Designing a two-helix minibinder against a Nocardia secretion-associated protein

The target is the type VII secretion system-associated protein from Nocardia, possibly shown here as one domain.

Target sequence: MTTDQPDRQKRWLVLTAPGWGTDEATQQELPPEAIIGGWQIDEDGRSGPFEPNLAYLPADESWPSDPLDAILRQAAADPSQSIDKRNLIRDFIATLWNSVVDIGCDADGRPLLCTSEDVPCVLITTAAVHRQGVEVDRWRPLVGDRIADAVPAGVEVLINPNSPASCRLTVAALRPPAPRV

The binder is a minibinder of 74 residues.

Starting binder sequence: SRARPSLRLYFERDDDGYRFTGLEPADPGISPIDFLFEANRALREFVREHGDRFSREQLAAIKRRVLAAFIARR

This is the structural model for those sequences.
Amino acid sequence: MTTDQPDRQKRWLVLTAPGWGTDEATQQELPPEAIIGGWQIDEDGRSGPFEPNLAYLPADESWPSDPLDAILRQAAADPSQSIDKRNLIRDFIATLWNSVVDIGCDADGRPLLCTSEDVPCVLITTAAVHRQGVEVDRWRPLVGDRIADAVPAGVEVLINPNSPASCRLTVAALRPPAPRV
Amino acid sequence: SRARPSLRLYFERDDDGYRFTGLEPADPGISPIDFLFEANRALREFVREHGDRFSREQLAAIKRRVLAAFIARR
């Protein structure tokens, strides 16, 4: 008979600001402001969902503006339609559902439609820096799980439109799953 | 489902808006990275319940106060 006590320490895959490594030793000396977020790794080696760090504080404009921007930058750095890129976009969407973002609006407070690659879109920005230079009448905050309800039929969602890491998503991709119980 | 976080964040309303008043760790031996993400999980639950009551500026102030409290706890 064995009394197995697998009190394994949880492991983290940490996404850090530029200039910080991702190895375990570097992570032990990280200031909390340089941690963008992470994935908790279970004992089978499977990663949990991405968890953004509320203490993340960009030191300058070269750093991702926020954890959502950081995931988009990571996904954009993968030039292929790889499984890793798809996993990052799923992590982005799940994180977005629990985040406050801004939707671009006309003077009446209705979502402003623009065109991206011949597709009508509403505009979403993840941080103030991404609102600069985007021509809207006002920005309105909303939680990301409400985006799908704000978007007209046939319209898509353009995230951080002036960013090199900009992302265009369908309403279907942004619709939260129904509650199970 | 996930086990309930062992940390709680406390806020009080005052003349200047909401003020972070406390953080309760359950395990003094918690690793720094686990402590950070437990604090994040507790704040996420708070925002889920009350987030539509906060301005963007108030949420930023809460983040700064949580960071200060995290640093002060060594």
């Amino acid at each position: 008979m064995t009394t197995d006590q697998p009190d394994r320490q949880k492991r983290w895959l940490v996404l850090t600001a530029p200039g910080w490594g991702t190895d375990e030793a570097t992570q032990q000396e990280l200031p909390p402001e340089a941690i963008i977020g992470g994935w908790q790794i279970d004992e089978d080696g499977r990663s949990g969902p991405f968890e953004p760090n509320l203490a993340y504080l960009p030191a300058d404009e070269s750093w991702p503006s926020d954890p959502l921007d950081a995931i988009l930058r990571q996904a954009a750095a993968d030039p292929s339609q790889s499984i890793d890129k798809r996993n990052l976009i799923r992590d982005f969407i799940a994180t977005l559902w629990n985040s406050v973002v801004d939707i671009g609006c006309d003077a009446d407070g209705r979502p402003l439609l623009c065109t991206s690659e011949d597709v009508p879109c509403v505009l979403i920005t993840t941080a103030a820096v991404h609102r600069q230079g985007v021509e809207v009448d006002r920005w309105r905050p909303l939680v990301g799980d409400r985006i799908a309800d704000a978007v007209p039929a046939g319209v898509e969602v353009l995230i951080n439109p002036n960013s090199p890491a900009s992302c265009r998503l369908t309403v279907a991709a942004l619709r939260p799953p129904a509650p199970r119980v | 489902s996930r086990a309930r976080p062992s940390l709680r964040l406390y806020f009080e309303r005052d003349d200047d808006g909401y003020r972070f008043t406390g953080l309760e760790p359950a395990d003094p031996g918690i690793s720094p990275i686990d402590f950070l993400f437990e604090a994040n999980r507790a704040l996420r639950e708070f925002v889920r319940e009350h987030g539509d009551r906060f301005s963007r500026e108030q949420l930023a102030a809460i983040k700064r106060r949580v960071l200060a409290a995290f640093i002060a706890r060594r």

Nothing here has been tested at the bench: the structures and the effects on binding all come from a model. The target's site mixes strands, loops and short helical stretches. Trp12, Val100 and Val143 offer nonpolar surface, the loop from Glu51 to Ala55 forms a ridge, and Glu33, Glu51, Asp102 and Asp145 bring negative charge. The binder meets it with two helices. On the first, Ile33 and Phe37 pack on target Trp12, Asn40 hydrogen-bonds around target Asn53 and Leu54, and Arg41 pairs with target Glu51. On the second, Arg56 pairs with target Asp102, while Leu67 and Phe70 cover target Ala55 and Pro32.

The first design puts glutamine in place of Leu36 and methionine in place of Arg56. Leu36 packs on target Ile35 and Asn53; Arg56 forms a salt bridge with target Asp102, though target Arg131 sits close by with the same charge. Predicted affinity falls, and the starting design remains the parent. The model gives no reliable placement for the variant, so its new contacts can't be read. A likely factor is that uncharged methionine cannot replace the salt bridge.

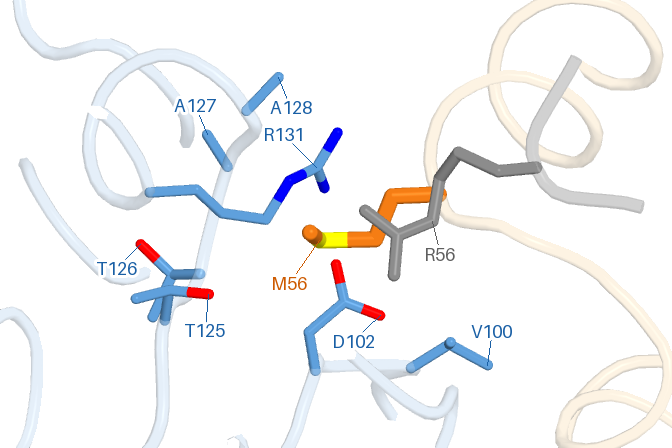
Methionine in place of Arg56 near target Asp102 and Arg131, with the old side chain gray, the new one orange and the target's residues blue. Dashes in these pictures mark polar contacts in a single prediction; the text counts only contacts that most of the models share.

Next, lysine replaces both Leu36 and Arg41, and tyrosine replaces Phe70. Arg41 hydrogen-bonds to target Gln40 and pairs with target Glu51, while Phe70 packs on target Pro32. The design comes out far behind in the prediction, and the parent stands. Again the complex is not placed dependably. Lysine at 36 probably suits the site poorly, since it puts a charge where a nonpolar side chain was packing.

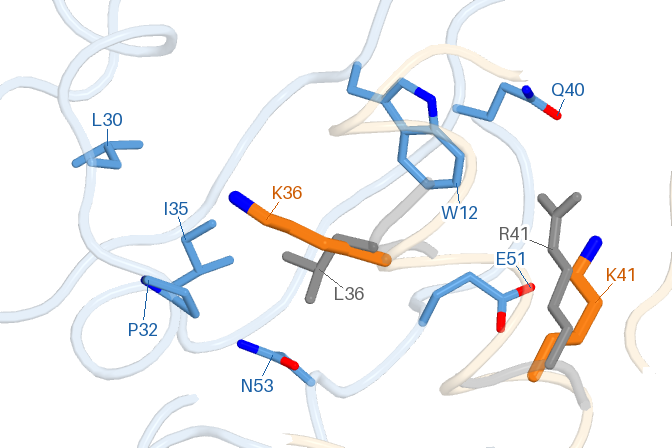
Lysine in place of Leu36 and of Arg41, shown with target Trp12, Gln40, Glu51 and Asn53.

The following design has arginine in place of Asn40 and leucine in place of Arg44. Asn40 hydrogen-bonds to target Asn53 and to the backbone of target Leu54, and packs on both; Arg44 only grazes target Glu51. Predicted affinity rises by a large margin, so both mutations are carried forward. Arg40 now packs on target Pro52 and Leu54 and hydrogen-bonds to target Ser99 and the backbone of target Asn98. Leu44 packs on target Asn98 and Val143. The longer arginine and the nonpolar leucine plausibly both help, but the pair was not separated.

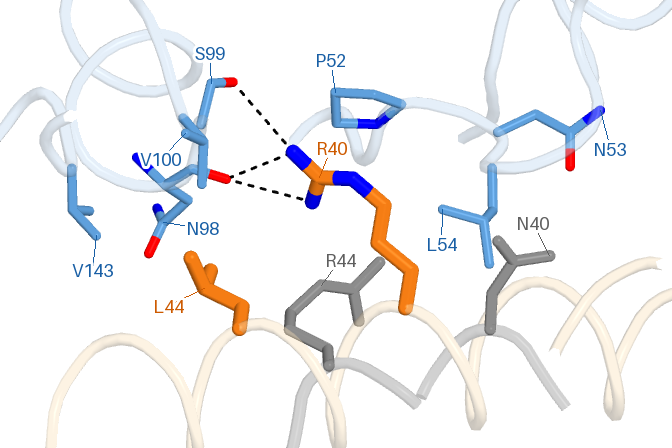
Arginine in place of Asn40 and leucine in place of Arg44, shown with target Pro52, Leu54, Asn98, Ser99 and Val143.

Four mutations come next: arginine for Ser6, glutamate for Arg13, isoleucine for Leu36 and histidine for Lys63. Ser6 and Arg13 have no lasting contact with the target. In this parent Leu36 packs on target Ala55, and Lys63 on target Leu54. The design comes out ahead, and all four changes join the parent. The pose shifts: Ile36 packs on target Pro32, while His63 covers target Leu54 and Ala55 and hydrogen-bonds to the backbone of Ala55. That added polar contact may contribute, though the gain belongs to the set.

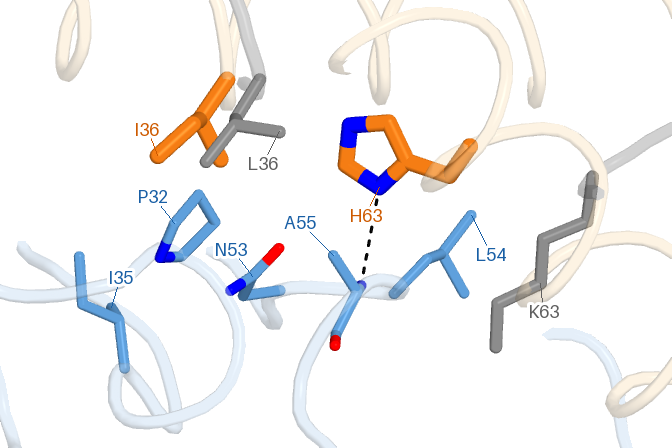
Isoleucine in place of Leu36 and histidine in place of Lys63, shown with target Pro32, Leu54 and Ala55.

Then valine replaces Arg48, leucine replaces Asp52, proline replaces Glu57 and leucine replaces Ala60. Arg48 is busy, with a salt bridge to target Asp145 and hydrogen bonds to target Asn98 and the backbone of target Trp97. Glu57 pairs with target Arg131 and hydrogen-bonds to the backbone of target Ala128, despite nearby target Asp102. Asp52 packs on target Pro141, and Ala60 grazes target Leu54. Predicted affinity falls heavily, and the parent is kept. No trustworthy interface emerges. Valine cannot make arginine's charged contacts, which may be part of the cost.

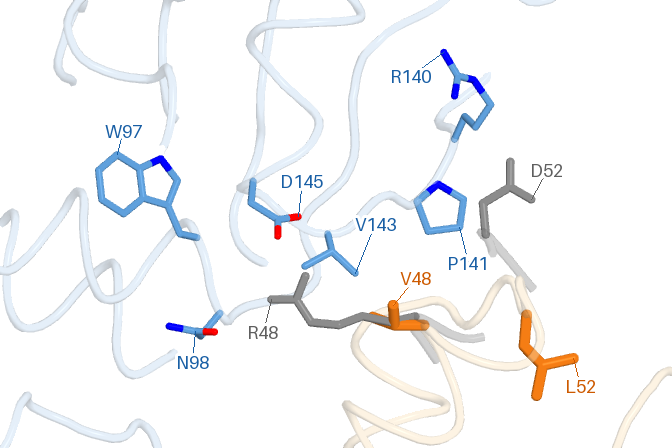
Valine in place of Arg48 and leucine in place of Asp52, laid onto the earlier design's pose, with target Trp97, Asn98, Pro141 and Asp145.

Another design carries arginine in place of Ile33, glutamine in place of Arg41 and arginine in place of Glu57. Ile33 packs on target Trp12; Arg41 and Glu57 hold their salt bridges to target Glu51 and Arg131. This one lands far behind the parent, which is unchanged. The variant's contacts can't be assigned with any confidence. At 57, the swap sets a positive charge against target Arg131, a probable source of repulsion.

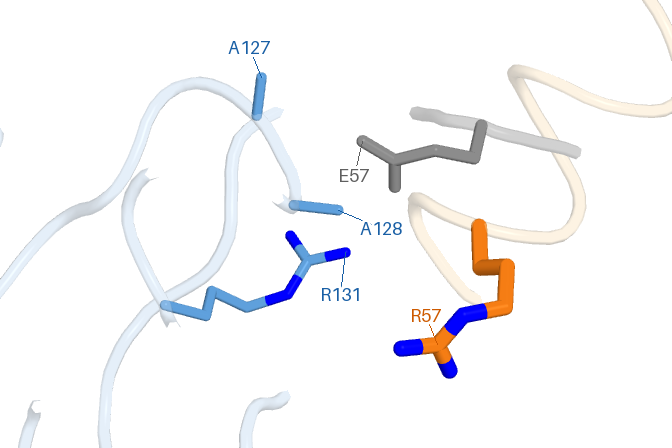
Arginine in place of Glu57, laid onto the earlier design's pose, with target Ala127, Ala128 and Arg131.

Tryptophan now goes in at two positions, replacing Ile33 and His63. Ile33 packs on target Trp12, and His63 has its packing on target Leu54 and Ala55 and its hydrogen bond to the Ala55 backbone. The prediction drops a long way, and neither change is kept. With no dependable pose, the contacts don't explain why; the extra bulk is one possibility.

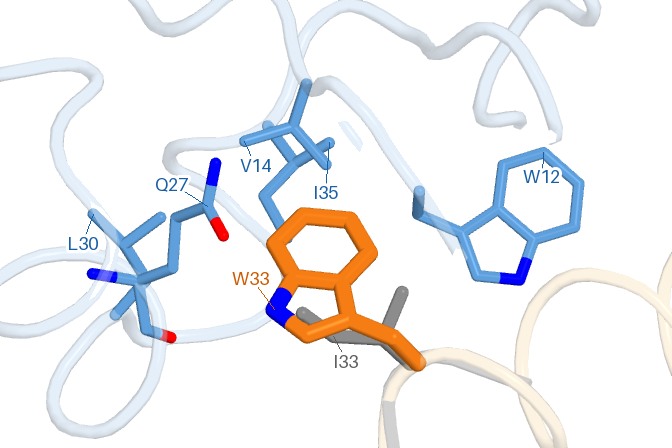
Tryptophan in place of Ile33, laid onto the earlier design's pose, with target Trp12, Val14 and Ile35.

In the next design, serine replaces Asp34, threonine replaces Arg40, glutamate replaces Asp52 and alanine replaces Leu59. Asp34 hydrogen-bonds to target Trp12, Arg40 reaches the backbone of target Pro52 and Asn98, Asp52 packs on target Pro141 and Leu59 on target Val100. Predicted affinity falls, and the parent holds. Ser34 keeps the bond to target Trp12, but Thr40 reaches only target Leu54, Glu52 loses its contact and Ala59 merely brushes target Leu54. The shorter side chains at 40 and 59 likely cover too little.

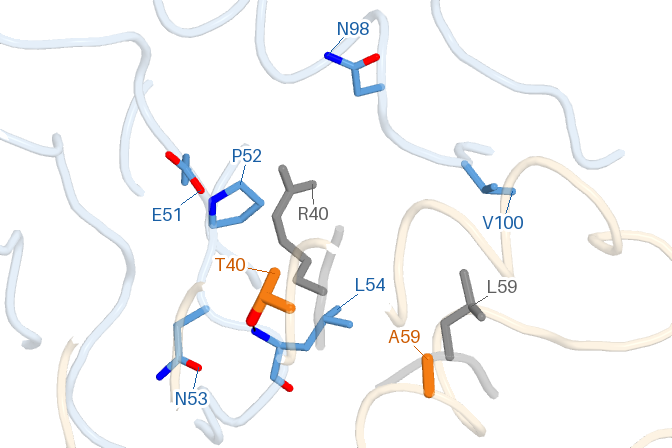
Threonine in place of Arg40 and alanine in place of Leu59, shown with target Pro52, Leu54, Asn98 and Val100.

Three nonpolar substitutions follow: methionine for Arg4, isoleucine for Leu7 and isoleucine for Val66. None of the old residues has a steady contact with the target. The design moves ahead of the parent in the prediction, and all three mutations are carried forward. Met4 and Ile7 still touch nothing on the target, but Ile66 packs on target Leu54, as Ile36 now does too, and Arg40 regains its hydrogen bond to target Ser99. Ile66's slightly larger side chain may help, although the whole pose shifts and the three changes came together.

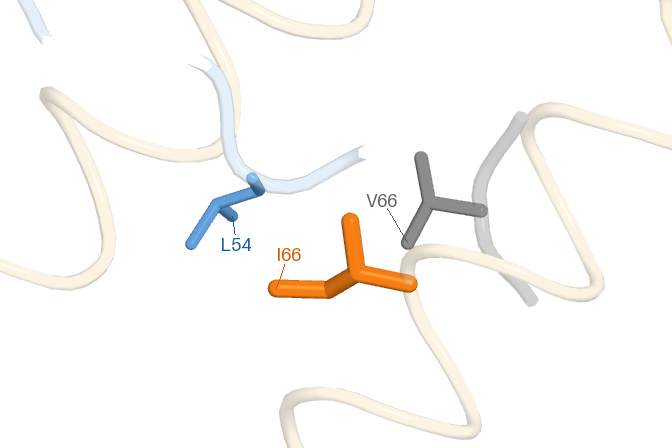
Isoleucine in place of Val66, shown with target Leu54.

Alanine then replaces Phe37, and methionine replaces Arg41. Phe37 packs on target Trp12, Gly37, Glu51 and Asn53, beside Arg41's salt bridge to Glu51 and hydrogen bond to target Gln40. The result is a steep loss of predicted affinity, with no change of parent. The model can't settle the binder on the site. Losing a large aromatic surface and a charge together is a reasonable explanation.

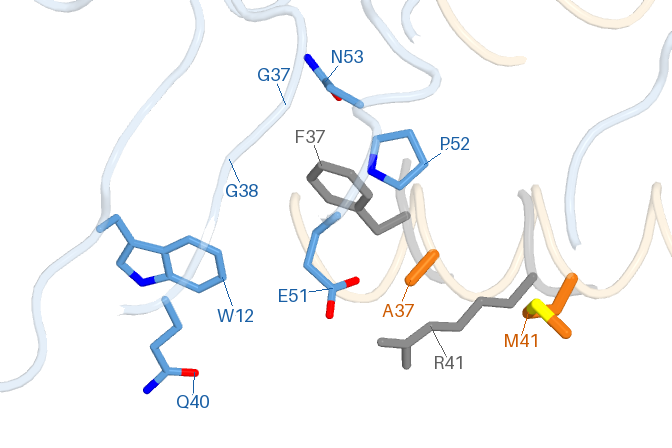
Alanine in place of Phe37 and methionine in place of Arg41, shown with target Trp12, Gly37, Gln40 and Glu51.

Leucine in place of Glu13, serine in place of Arg40, arginine in place of Leu44 and alanine in place of Arg73 make up the next design. Glu13 and Arg73 don't contact the target; Arg40 spans target Pro52 to Ser99, and Leu44 packs on target Asn98, Ser99 and Val143. It falls far behind, and the parent remains. Arg44 does gain a salt bridge to target Glu51, but Ser40 keeps only a hydrogen bond to the Pro52 backbone. The new charge pair apparently doesn't make up for the lost reach and nonpolar packing.

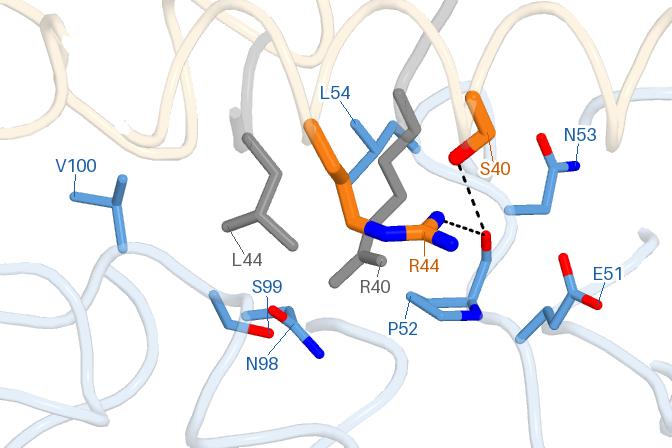
Arginine in place of Leu44 and serine in place of Arg40, shown with target Glu51, Pro52, Asn98 and Ser99.

Two neighboring arginines are changed next, Arg40 to glutamine and Arg41 to serine. The first touches target Pro52, Leu54, Asn98 and Ser99; the second binds target Gln40 and Glu51. Predicted affinity drops sharply, and the parent is retained. Gln40 hydrogen-bonds to the backbone of target Pro52 and Leu54 but no longer reaches Asn98 or Ser99, and Ser41 has no steady contact. The loss of positive charge beside target Glu51 probably matters.

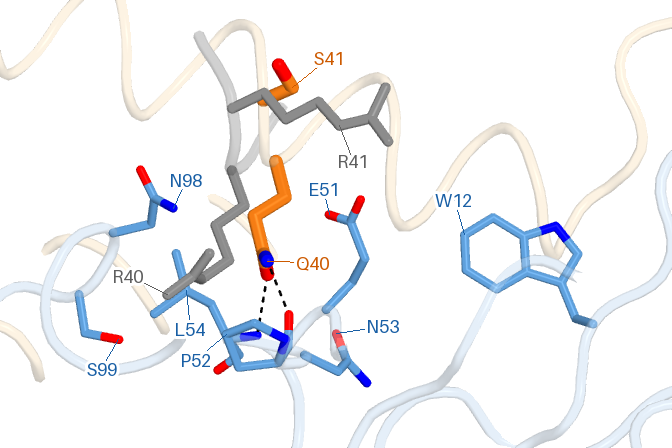
Glutamine in place of Arg40 and serine in place of Arg41, shown with target Glu51, Pro52, Leu54, Asn98 and Ser99.

Serine in place of Arg40 returns, now with methionine in place of Arg56. In this parent Arg56 pairs with target Asp102 and packs on target Arg131 and Pro141. The design is far worse in the prediction, and the parent stays put. Ser40 hydrogen-bonds only to the backbone of target Leu54, while Met56 turns to target Val100. Nonpolar packing there seems a poor exchange for the salt bridge, although the two losses can't be weighed separately.

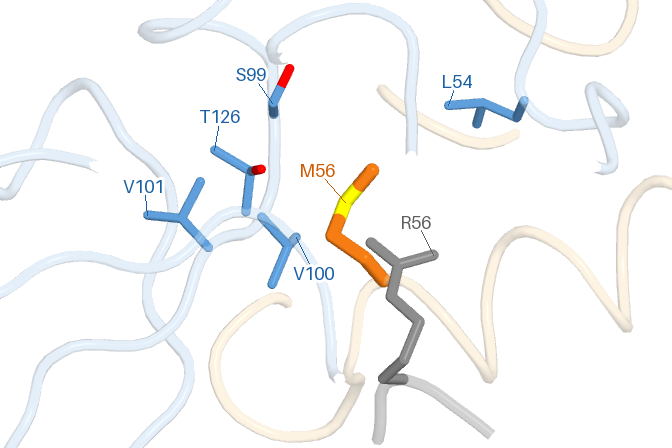
Methionine in place of Arg56, with the old binder laid onto the new pose, shown with target Val100, Val101 and Thr126.

The next design combines glycine for Asp34, methionine for Arg41, valine for Arg56 and glutamate for Arg74. Asp34 hydrogen-bonds to target Trp12, Arg41 and Arg56 hold their salt bridges, and Arg74 packs on target Pro32 and pairs with target Glu33. Predicted affinity falls by a wide margin; the parent is not replaced. Gly34 and Met41 make only glancing contact, Val56 packs on target Val100 and Glu74 touches nothing steadily. Removing three positive charges from an acidic site is the likeliest common thread.

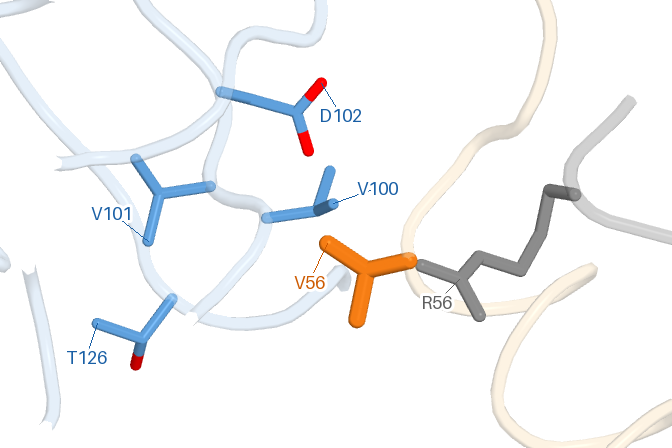
Valine in place of Arg56, with the old binder laid onto the new pose, shown with target Val100, Asp102 and Thr126.

Now valine replaces Ile36, glutamate replaces Phe37, histidine replaces Phe54 and lysine replaces Arg74. Ile36 packs on target Leu54, Phe37 on the patch around target Trp12, and Phe54 just grazes target Pro141; Arg74 has its salt bridge to target Glu33. The prediction puts this design far behind, so nothing carries over. Its pose is too uncertain to interpret. Glutamate at 37 would bring negative charge toward target Glu51, a plausible penalty.

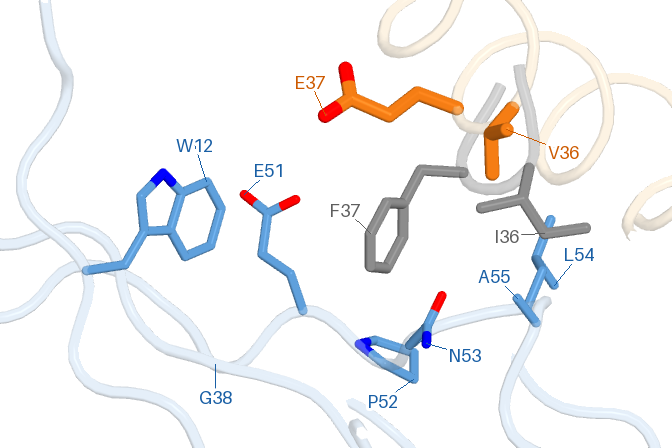
Glutamate in place of Phe37 and valine in place of Ile36, shown with target Trp12, Glu51, Asn53 and Leu54.

Valine in place of Arg41, isoleucine in place of Leu44 and leucine in place of His63 come together next. Arg41 binds target Gln40 and Glu51, Leu44 packs on target Asn98, Ser99 and Val143, and His63 packs on target Leu54 and hydrogen-bonds to its backbone. The design comes out behind, and the parent continues. Val41 contacts nothing steadily, Ile44 touches its neighbors only lightly, and Leu63 packs on target Leu54 and Ala55 without the hydrogen bond. Valine's lack of charge at 41 is one likely cost.

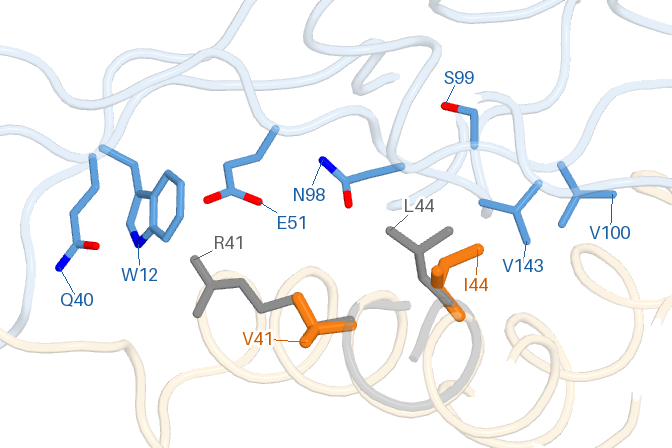
Isoleucine in place of Leu44 and valine in place of Arg41, shown with target Gln40, Glu51, Asn98 and Val143.

Tyrosine in place of His63 and phenylalanine in place of Ile66 enlarge two side chains on the second helix. His63 packs on and hydrogen-bonds to target Leu54, and Ile66 packs on the same residue. Predicted affinity falls far below the parent's, and the parent is kept. Tyr63 packs on target Leu54 and Ala55 but loses the hydrogen bond, and Phe66 has no steady contact. The larger rings may fit poorly here, as the pose shifts.

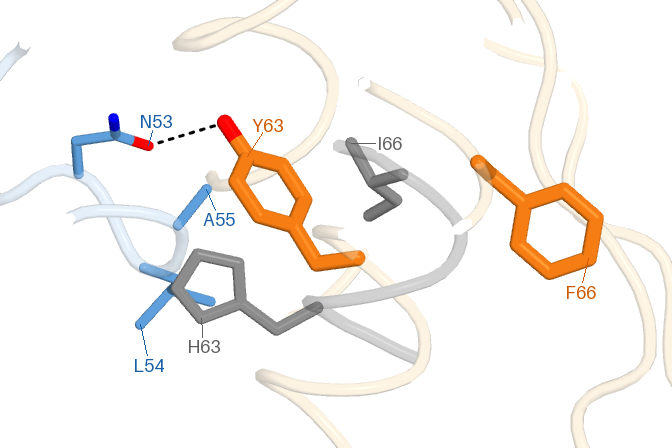
Tyrosine in place of His63 and phenylalanine in place of Ile66, with the old binder laid onto the new pose, shown with target Asn53, Leu54 and Ala55.

Tyrosine in place of Leu44 is paired with lysine in place of Arg48. Leu44 packs on target Asn98, Ser99 and Val143; Arg48 has its salt bridge to target Asp145 and hydrogen bonds to target Asn98 and the Trp97 backbone. The design ranks below the parent in the prediction. Tyr44 gains packing on target Leu54 and Val100 and a hydrogen bond to the Val100 backbone, yet Lys48 only skims target Asn98 and Asp145. Keeping the positive charge at 48 evidently doesn't preserve arginine's contacts, which may outweigh what tyrosine gains.

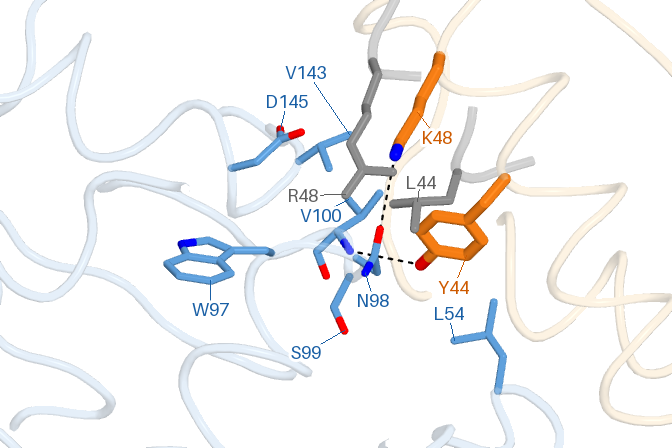
Tyrosine in place of Leu44 and lysine in place of Arg48, shown with target Trp97, Asn98, Val100, Val143 and Asp145.

The best design overall is therefore the one that added Met4, Ile7 and Ile66 to the earlier Arg40 and Leu44, and to Arg6, Glu13, Ile36 and His63. Its predicted affinity is far above that of the starting design, and its modelled interface is confident.

Final binder sequence: SRAMPRIRLYFEEDDDGYRFTGLEPADPGISPIDFIFEARRALLEFVREHGDRFSREQLAAIHRRILAAFIARR

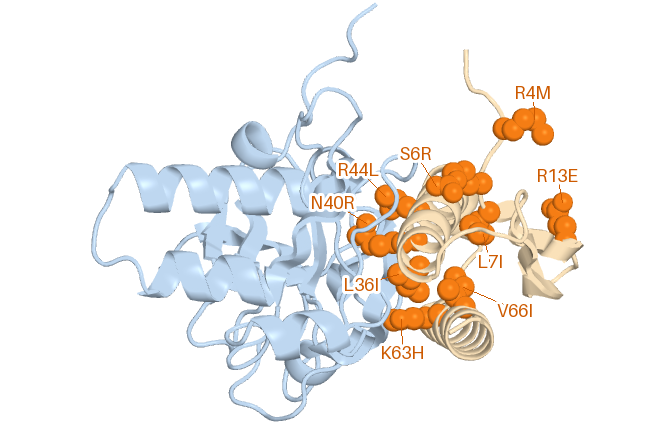
The whole final complex, with the target pale blue, the binder pale orange and the side chains that differ from the start as orange spheres.

What the predictions favor is a nonpolar core framed by well-placed arginines. Ile33 and Phe37 cover target Trp12, and every replacement tried at either position sits in a design that loses heavily. Positions 36 and 66 favor isoleucine against target Leu54, and position 44 favors leucine against target Asn98, Ser99 and Val143. Polar or charged residues at 36, and a larger ring at 66, appear only in losing designs.

Around that core, Arg40 reaches target Ser99 and the Asn98 backbone, Arg41 pairs with target Glu51, Arg48 with target Asp145 and Arg56 with target Asp102. Shorter or uncharged replacements at these positions all lose, and so does lysine at 41 and 48, so both charge and shape seem to count. Glu57 is the exception in sign, because it faces target Arg131; proline and arginine there both belong to heavy losses. At 63, histidine can pack on target Leu54 and also hydrogen-bond to the loop backbone, which the leucine and tyrosine variants do not.

The things to avoid, then, are trimming the arginines, placing negative charge near target Glu33 or Glu51, and adding bulk at 33, 63 or 66. These lessons remain tentative, because every design changed at least two residues and no single mutation was isolated.